Designing a minibinder for a fungal SCP domain protein

The target is an SCP domain-containing protein from the fungal order Glomerellales, and the sequence shown may be just one domain of it. The binder is a 77-residue miniprotein.

Target sequence: MQSAALEAHNIHRLNNSAPALEWGSDYAGYALQTAQTCVFEHDLTPGGGGYGQNLAMWGATDGDSLGAAKAVSQATTNMWYNGELNLYSPNFYGGEPDMSNFMQWGHYTQVVWVDTTTLGCAVHFCEKGTMDPNMGVWYTVCNYFPAGNMQGAFAKNVLPPGNAPTVTA

Starting binder: RLVFPEFEIDAEEVDGKLVHELELKPGWELLEEEVVDNDEEKWVRYIIRNKDDKSRVIIIKVEIKDGQTIFAAKQLN

The two are predicted to dock like this:
């Protein structure tokens, strides 16, 4: 799972001219505490907070064999990066975005946030009967330090994507 | 039928058509619904927001593909 999370983030960060992230085992441990609750809610209480956080859930009728590595790759690449990069308006780069649609692109900006140095993720399989009576759910939690999405800092931290081909996980 | 603390959702293919229903729990409102239902793709996406904490937004997608029901969600704070 760790290698998959770093590879997925660092491919996208390279495309957006951001330095590669390093693994933070403390932030991964905090992410595991959050993921193990099987409660889909932003939770910065582990470690006392002060980090950024992205959340994703995924499940399918025949999805219980997906695996933690695939779950974090899909969350990072398909949901947070591919699903949001085109919603960050091209005219926002080089300045401060209009924050009214932050909820549409805020995962993307955290993934590529230049000043973030440290990534810690966890994936927990919430078995059938925990989150949903009929479907197991892969719960992905990624913590980021320093936290991204700081007002006033978008111009220097969210750089435009390059010409890399769209990656699908 | 998928059941979560914030919402319940059902999506299935009936006679070649996507049939879907979203039930929001108290305190949640629908911001956007997008449906794609054709021979190549069958999915619905909802964006929901907490009425008491407008920073809390959940984006939900349910897709029917190759006889499988695929659920995905992501959340912003």
């Amino acid at each position: 799972m760790q290698s998959a999370a770093l590879e997925a983030h660092n491919i996208h960060r390279l495309n957006n001219s951001a330095p590669a992230l390093e693994w933070g085992s403390d932030y991964a441990g905090y992410a595991l505490q959050t993921a193990q609750t099987c409660v889909f809610e932003h939770d910065l209480t582990p470690g006392g907070g002060g980090y950024g956080q992205n959340l994703a859930m995924w499940g399918a009728t025949d999805g219980d064999s997906l695996g933690a590595a695939k779950a974090v790759s899909q969350a990072t690449t398909n949901m947070w990066y591919n699903g949001e990069l085109n919603l960050y308006s091209p005219n926002f780069y080089g300045g401060e975005p209009d924050m009214s649609n932050f909820m549409q692109w805020g995962h993307y900006t955290q993934v590529v946030w230049v000043d973030t140095t440290t990534l810690g993720c966890a994936v927990h399989f919430c078995e059938k009967g925990t989150m949903d009576p009929n479907m197991g759910v892969w719960y992905t939690v990624c913590n980021y330090f320093p936290a991204g999405n700081m007002q006033g800092a978008f111009a220097k931290n969210v750089l435009p994507p390059g010409n890399a081909p769209t990656v699908t996980a | 039928r998928l059941v979560f603390p914030e919402f319940e959702i059902d999506a299935e293919e009936v006679d070649g058509k996507l049939v879907h229903e979203l039930e929001l729990k108290p305190g949640w409102e629908l911001l956007e619904e997008e449906v794609v239902d054709n021979d190549e793709e069958k999915w619905v996406r909802y964006i929901i927001r907490n009425k008491d904490d407008k920073s809390r937004v959940i984006i939900i997608k349910v897709e029917i593909k190759d006889g499988q029901t695929i659920f995905a969600a992501k959340q912003l704070n």

The site centers on the target's strand from Gln53 to Ala60, flanked by loops bearing Phe40 and Asp132 and by helices bearing Glu84 and His107. The binder's seventh strand pairs with that target strand, backbone to backbone. All structures and binding effects described here are inferred by computation rather than observed in experiments.

1. What does Q68K+K74S do to the starting design? The binder's Gln68 hydrogen-bonds to the backbone of target Asp62. Its Lys74 lies against target Met79 and His107, bonds to the Met79 backbone and forms a salt bridge with target Glu84. The modelled interaction gets weaker. Lys68 gains a salt bridge to Asp62, but Ser74 only grazes its neighbors. Serine has neither lysine's reach nor its charge, and the new ion pair probably cannot repay that loss.

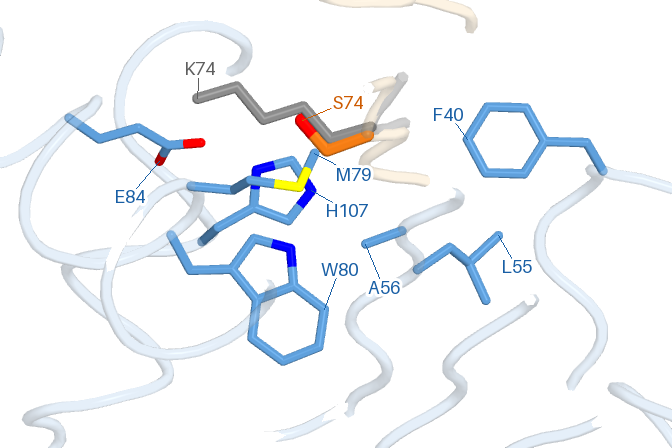
K74S is shown among target residues including Met79, Glu84 and His107, with the old side chain gray, the new one orange and the target's residues blue. In every panel, a dashed line is a polar contact in that particular model; the discussion ignores those that don't recur across predictions.

2. How does K54E+Q68E compare with the start? The binder's Lys54 is in a loop with no lasting target contact, while Gln68 bonds to the backbone of target Asp62. This mutant is predicted to be about neutral. Glu54 also stays clear of the target, and Glu68 trades the hydrogen bond for contact with target Ala60, which suggests that the original bond contributes little.

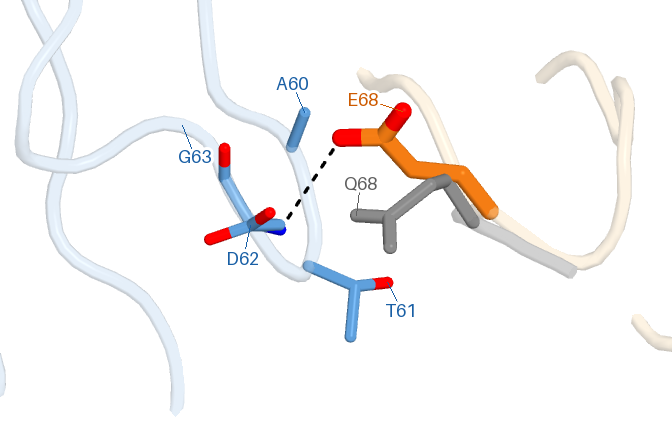
Q68E is shown with target Ala60, Thr61, Asp62 and Gly63.

3. What follows from Q68H+L76T? Gln68 again gives up its bond to target Asp62, and the binder's Leu76, just past the seventh strand, rests on target Phe102, Met103, Gly106 and His107. Predicted binding is stronger, and this becomes the best design so far. His68 lies against Asp62 and hydrogen-bonds to both it and target Thr61, while Thr76 keeps only Met103 and His107. Histidine's ring can donate and accept hydrogen bonds, which may suit this polar loop, but either substitution could account for the gain.

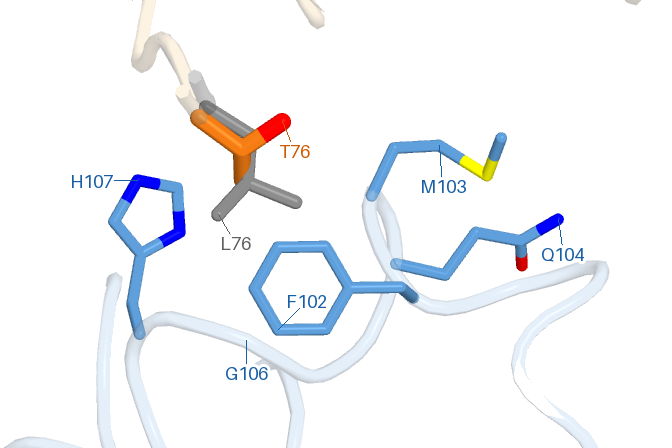
L76T is shown with target Phe102, Met103, Gly106 and His107.

4. With His68 and Thr76 in place, what is the effect of F71Y+K74N? The binder's Phe71 touches target Met57 and pairs with the backbone of target Gly59, and Lys74 holds its salt bridge to target Glu84. The mutant comes out far behind in the prediction. Tyr71 keeps the backbone pairing but moves from Met57 to target Met135. Asn74 meets target Ala56, Trp80 and His107, and offers Glu84 only an uncharged hydrogen bond. Losing the positive charge is a likely cause, though tyrosine may share the blame.

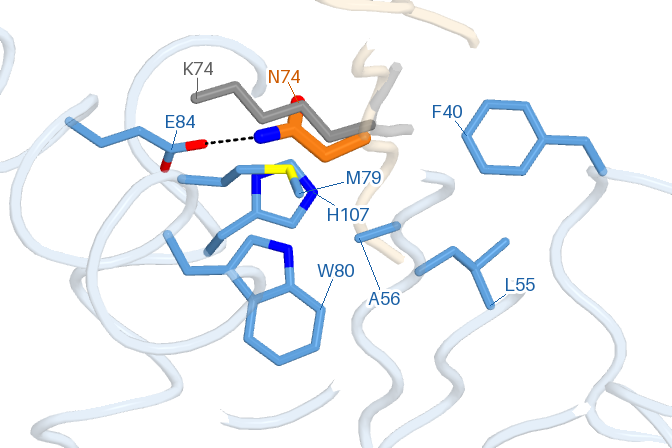
K74N is shown with target Ala56, Met79, Trp80, Glu84 and His107.

5. How does L2R+K74H fare? Leu2, in the binder's first strand, sits against target Asp132 and Met135, and Lys74 reaches past target Met79 to Glu84. The modelled interaction gets much weaker. No reliable pose emerges, so the new contacts are unknown. Histidine is shorter than lysine and mostly uncharged, and arginine puts a charge beside a methionine, so either might fit poorly.

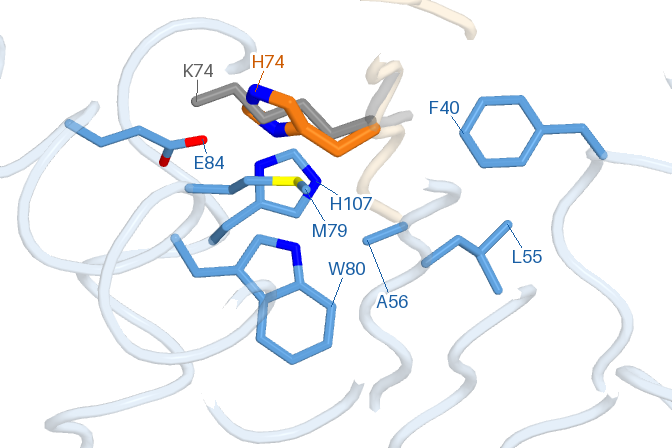
K74H is shown with target Met79, Trp80, Glu84 and His107.

6. What happens with F4K+I59V? The binder's Phe4 nestles against target Met57, Met131 and Asp132, whereas Ile59, in its sixth strand, just brushes target Met103 and Gln104. The pair is predicted to be strongly deleterious. Lys4 retains only Met57, and Val59 remains peripheral. The likelier cause is the exchange of an aromatic ring for a charged chain on a patch rich in methionine.

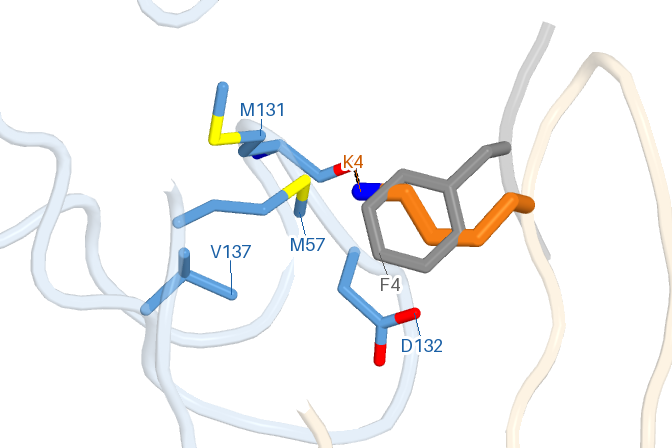
F4K is shown with target Met57, Met131, Asp132 and Val137.

7. What about V3H+H68Y? The binder's Val3 leans on target Pro133 and bonds through its backbone to target Asp132, and His68 bonds to target Thr61 and Asp62. Predicted binding is far weaker. The mutant has no trustworthy placement, so contacts cannot explain the drop. Tyrosine may be unable to reproduce the bonds of His68, or the first strand may miss valine's preference for an extended backbone.

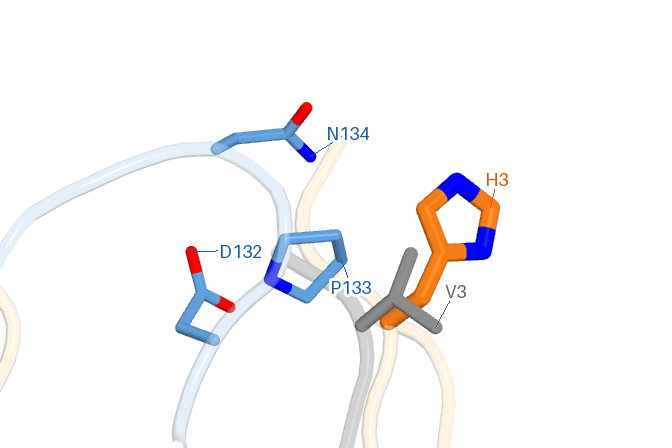
V3H is shown with target Asp132, Pro133 and Asn134.

8. Where does E32S+F71L+Q75E land? Glu32, in the binder's fourth strand, skims target Gln104, and Phe71 touches target Met57. The binder's Gln75 lies on target Phe40 and bonds to its backbone, while its own backbone bonds to target His107. The modelled interaction is essentially unchanged. Ser32 has no persistent contact, and Leu71 loses Met57 but still pairs with target Gly59. Glu75 gives up the bond to Phe40 but adds packing and a backbone bond with target His42. These small gains and losses may cancel.

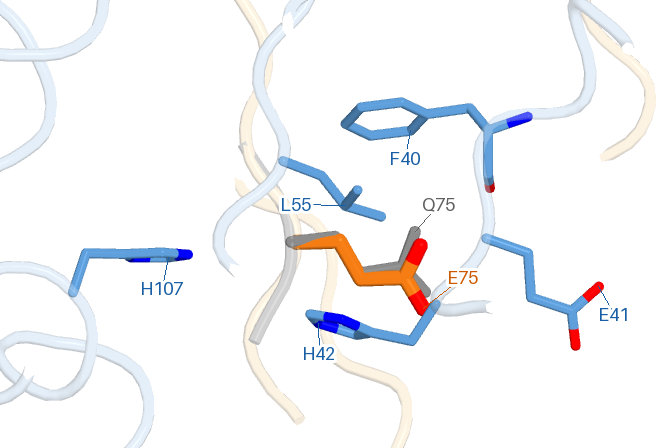
Q75E is shown with target Phe40, Glu41, His42, Leu55 and His107.

9. And F71L+Q75E+T76A? Phe71 and Gln75 start on target Met57 and Phe40 as before, and the binder's Thr76 touches target Met103 and His107. This mutant comes out ahead in the prediction and is now the best design so far. Leu71 keeps its strand pairing, and Glu75 lies along target Phe40, Glu41 and His42. Ala76 retains Met103 and bonds through its backbone to His42. The binder's terminal Asn77 gains hydrogen bonds to target Asn54 and the Gly106 backbone, and contact with target Phe102. A small residue at 76 may let the tail settle. The comparison with mutant 8 points to alanine, although that mutant also carried E32S.

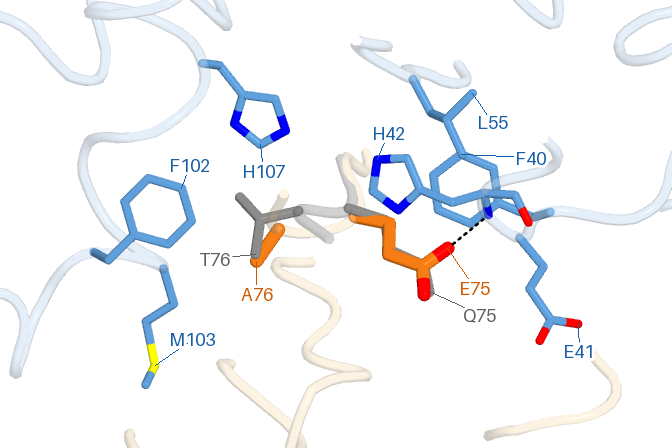
Q75E and T76A are shown with target Phe40, His42, Phe102, Met103 and His107.

10. Building on mutant 9, what does K74P+A76M do? The binder's Lys74 bridges to target Glu84, and Ala76 touches target Met103 and bonds to His42. Predicted binding is much weaker, and the complex has no dependable pose. Proline removes the charge and lacks the backbone NH of an ordinary strand residue, while methionine may crowd the tail. Their effects cannot be separated.

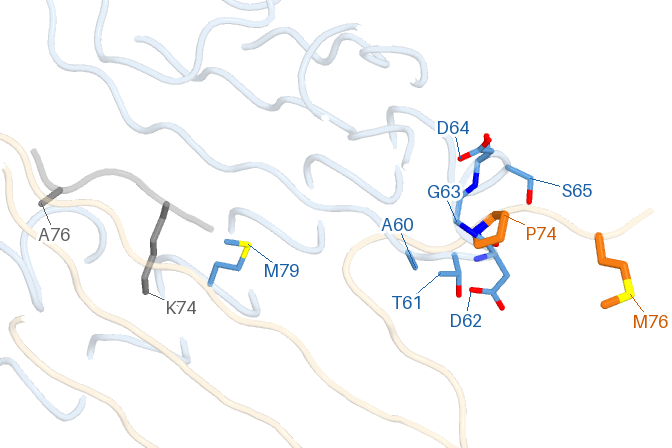
K74P and A76M are shown with the mutant laid onto the earlier design's pose, along with target Ala60 through Ser65 and Met79.

11. What is the result of F4H+N77Q? The binder's Phe4 covers target Met57, Met131 and Asp132. Its Asn77 touches target Phe102 and bonds to target His42, Asn54 and the Gly106 backbone. The mutant falls far behind in the prediction. His4 makes only glancing contact with Met131 and Asp132. Gln77 keeps Asn54 and Phe102, and swaps its other bonds for target Asn149 and the Gln53 backbone. Since the tail remains well connected, the smaller, more polar ring at position 4 is the stronger suspect.

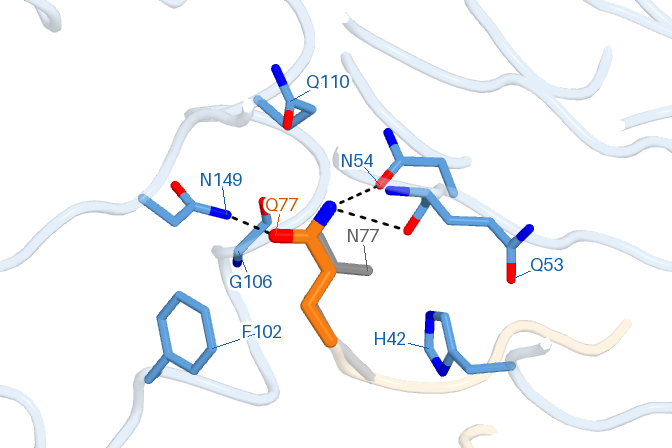
N77Q is shown with target His42, Gln53, Asn54, Phe102, Gly106 and Asn149.

12. How does the design respond to V3Y+F4W? The binder's Val3 contacts target Asp132 and Pro133, and Phe4 contacts target Met57, Met131 and Asp132. The modelled interaction gets far weaker. Yet both new residues keep these partners, and Trp4 adds target Val137, so the contacts do not explain the result. Two adjacent bulky rings might strain the first strand.

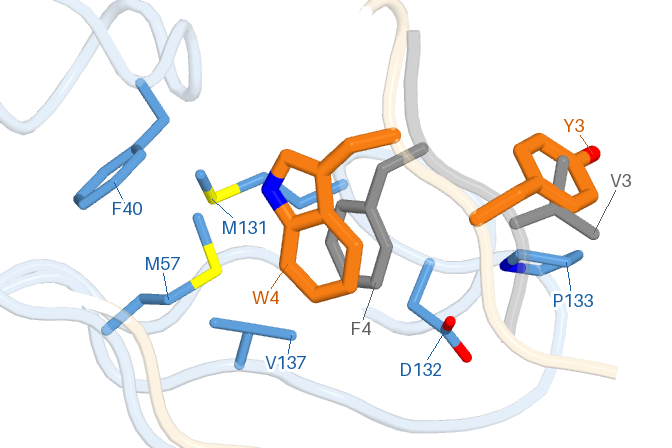
F4W and V3Y are shown with target Met57, Met131, Asp132, Pro133 and Val137.

13. What comes of K25A+E75M? The binder's Lys25 is a loop residue with no regular target partner. Its Glu75 runs along target Phe40, Glu41 and His42, and bonds to the His42 backbone. The change is predicted to be beneficial, giving a new best design so far. Ala25 likewise stays off the target. Met75 keeps Phe40 and His42 and reaches target Leu55, while the binder's Lys74 picks up target Trp80. Although some nearby hydrogen bonds disappear, a flexible nonpolar chain plausibly suits Phe40 and Leu55, and it removes a negative charge beside Glu41. Met75 is the probable source of the gain, though it is not tested alone.

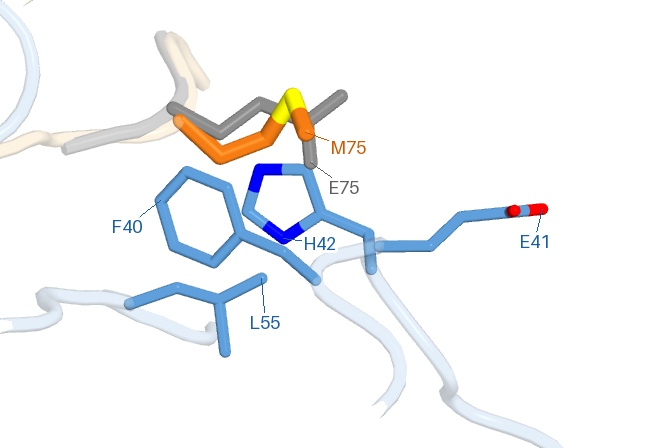
E75M is shown with target Phe40, Glu41, His42 and Leu55.

14. Starting from mutant 13, how does R1M+A76I perform? The binder's Arg1 bonds through its backbone to target Asn134, and Ala76 contacts target His42 and Met103. Predicted binding is far weaker. Met1 keeps the backbone bond. Ile76 spreads over target Phe102, Met103, Gly106 and His107, much as the original leucine did, but the His42 bond goes, as does the bond from binder Asn77 to target Asn54. Bulk at 76 seems to displace the tail, though losing arginine's charge may also matter.

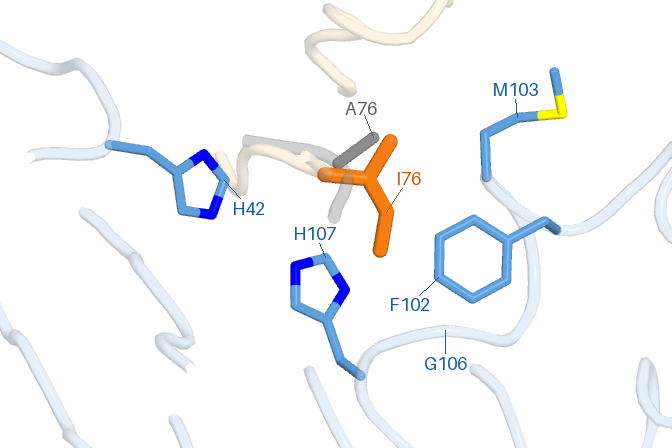
A76I is shown with target His42, Phe102, Met103, Gly106 and His107.

15. What does T69L+A73L bring? Both positions lie in the binder's seventh strand, where Thr69 pairs with target Thr61, and Ala73 pairs with target Met57 while touching it and target Phe40. The mutant comes out behind in the prediction. Both leucines preserve these contacts, but the binder's Phe4 loses Met57. Leu73 may intrude on the space Phe4 uses, although a cost from Leu69 cannot be excluded.

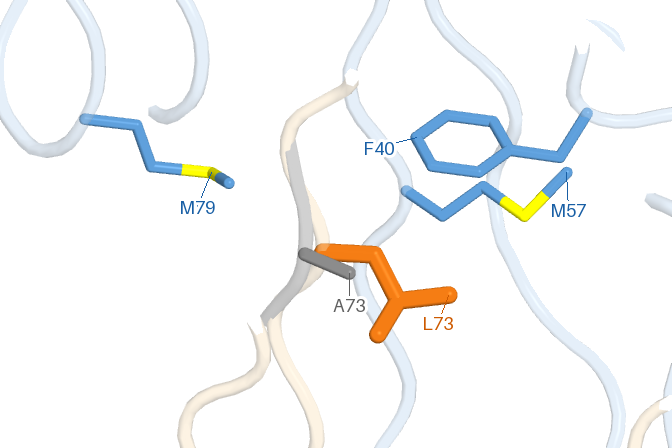
A73L is shown with target Phe40, Met57 and Met79.

The best design overall is mutant 13, which carries K25A+Q68H+F71L+Q75M+L76A relative to the start. Its predicted binding is far stronger than the starting design's, and its interface is modelled with confidence.

Final binder: RLVFPEFEIDAEEVDGKLVHELELAPGWELLEEEVVDNDEEKWVRYIIRNKDDKSRVIIIKVEIKDGHTILAAKMAN

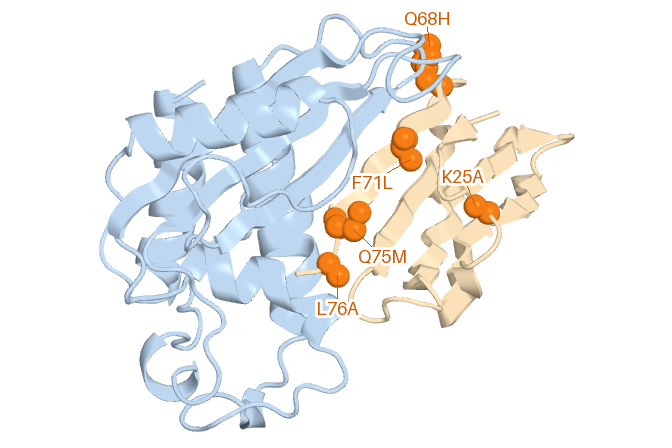
The whole final complex is shown with the target pale blue, the binder pale orange and the side chains that differ from the start as orange spheres.

The predictions favor a binder strand that pairs with target Met57, Gly59 and Thr61, with suitable side chains along and around it. Binder position 74 appears to need lysine's long, positive chain to reach target Glu84, and position 4 a phenylalanine against target Met57 and Met131. Also favored are histidine at 68 beside target Thr61 and Asp62, methionine at 75 against target Phe40 and Leu55, and alanine at 76, which seems to let the binder's Asn77 reach target Asn54. Leucine is tolerated at 71, and alanine is the safer choice at 73.

The predictions argue against replacing the binder's Lys74 or Phe4, placing rings at position 3, or adding bulk at 73 and 76. Because every mutant combines substitutions, these preferences are inferences about individual positions, and they are best supported where the pattern recurs, as at 4 and 74.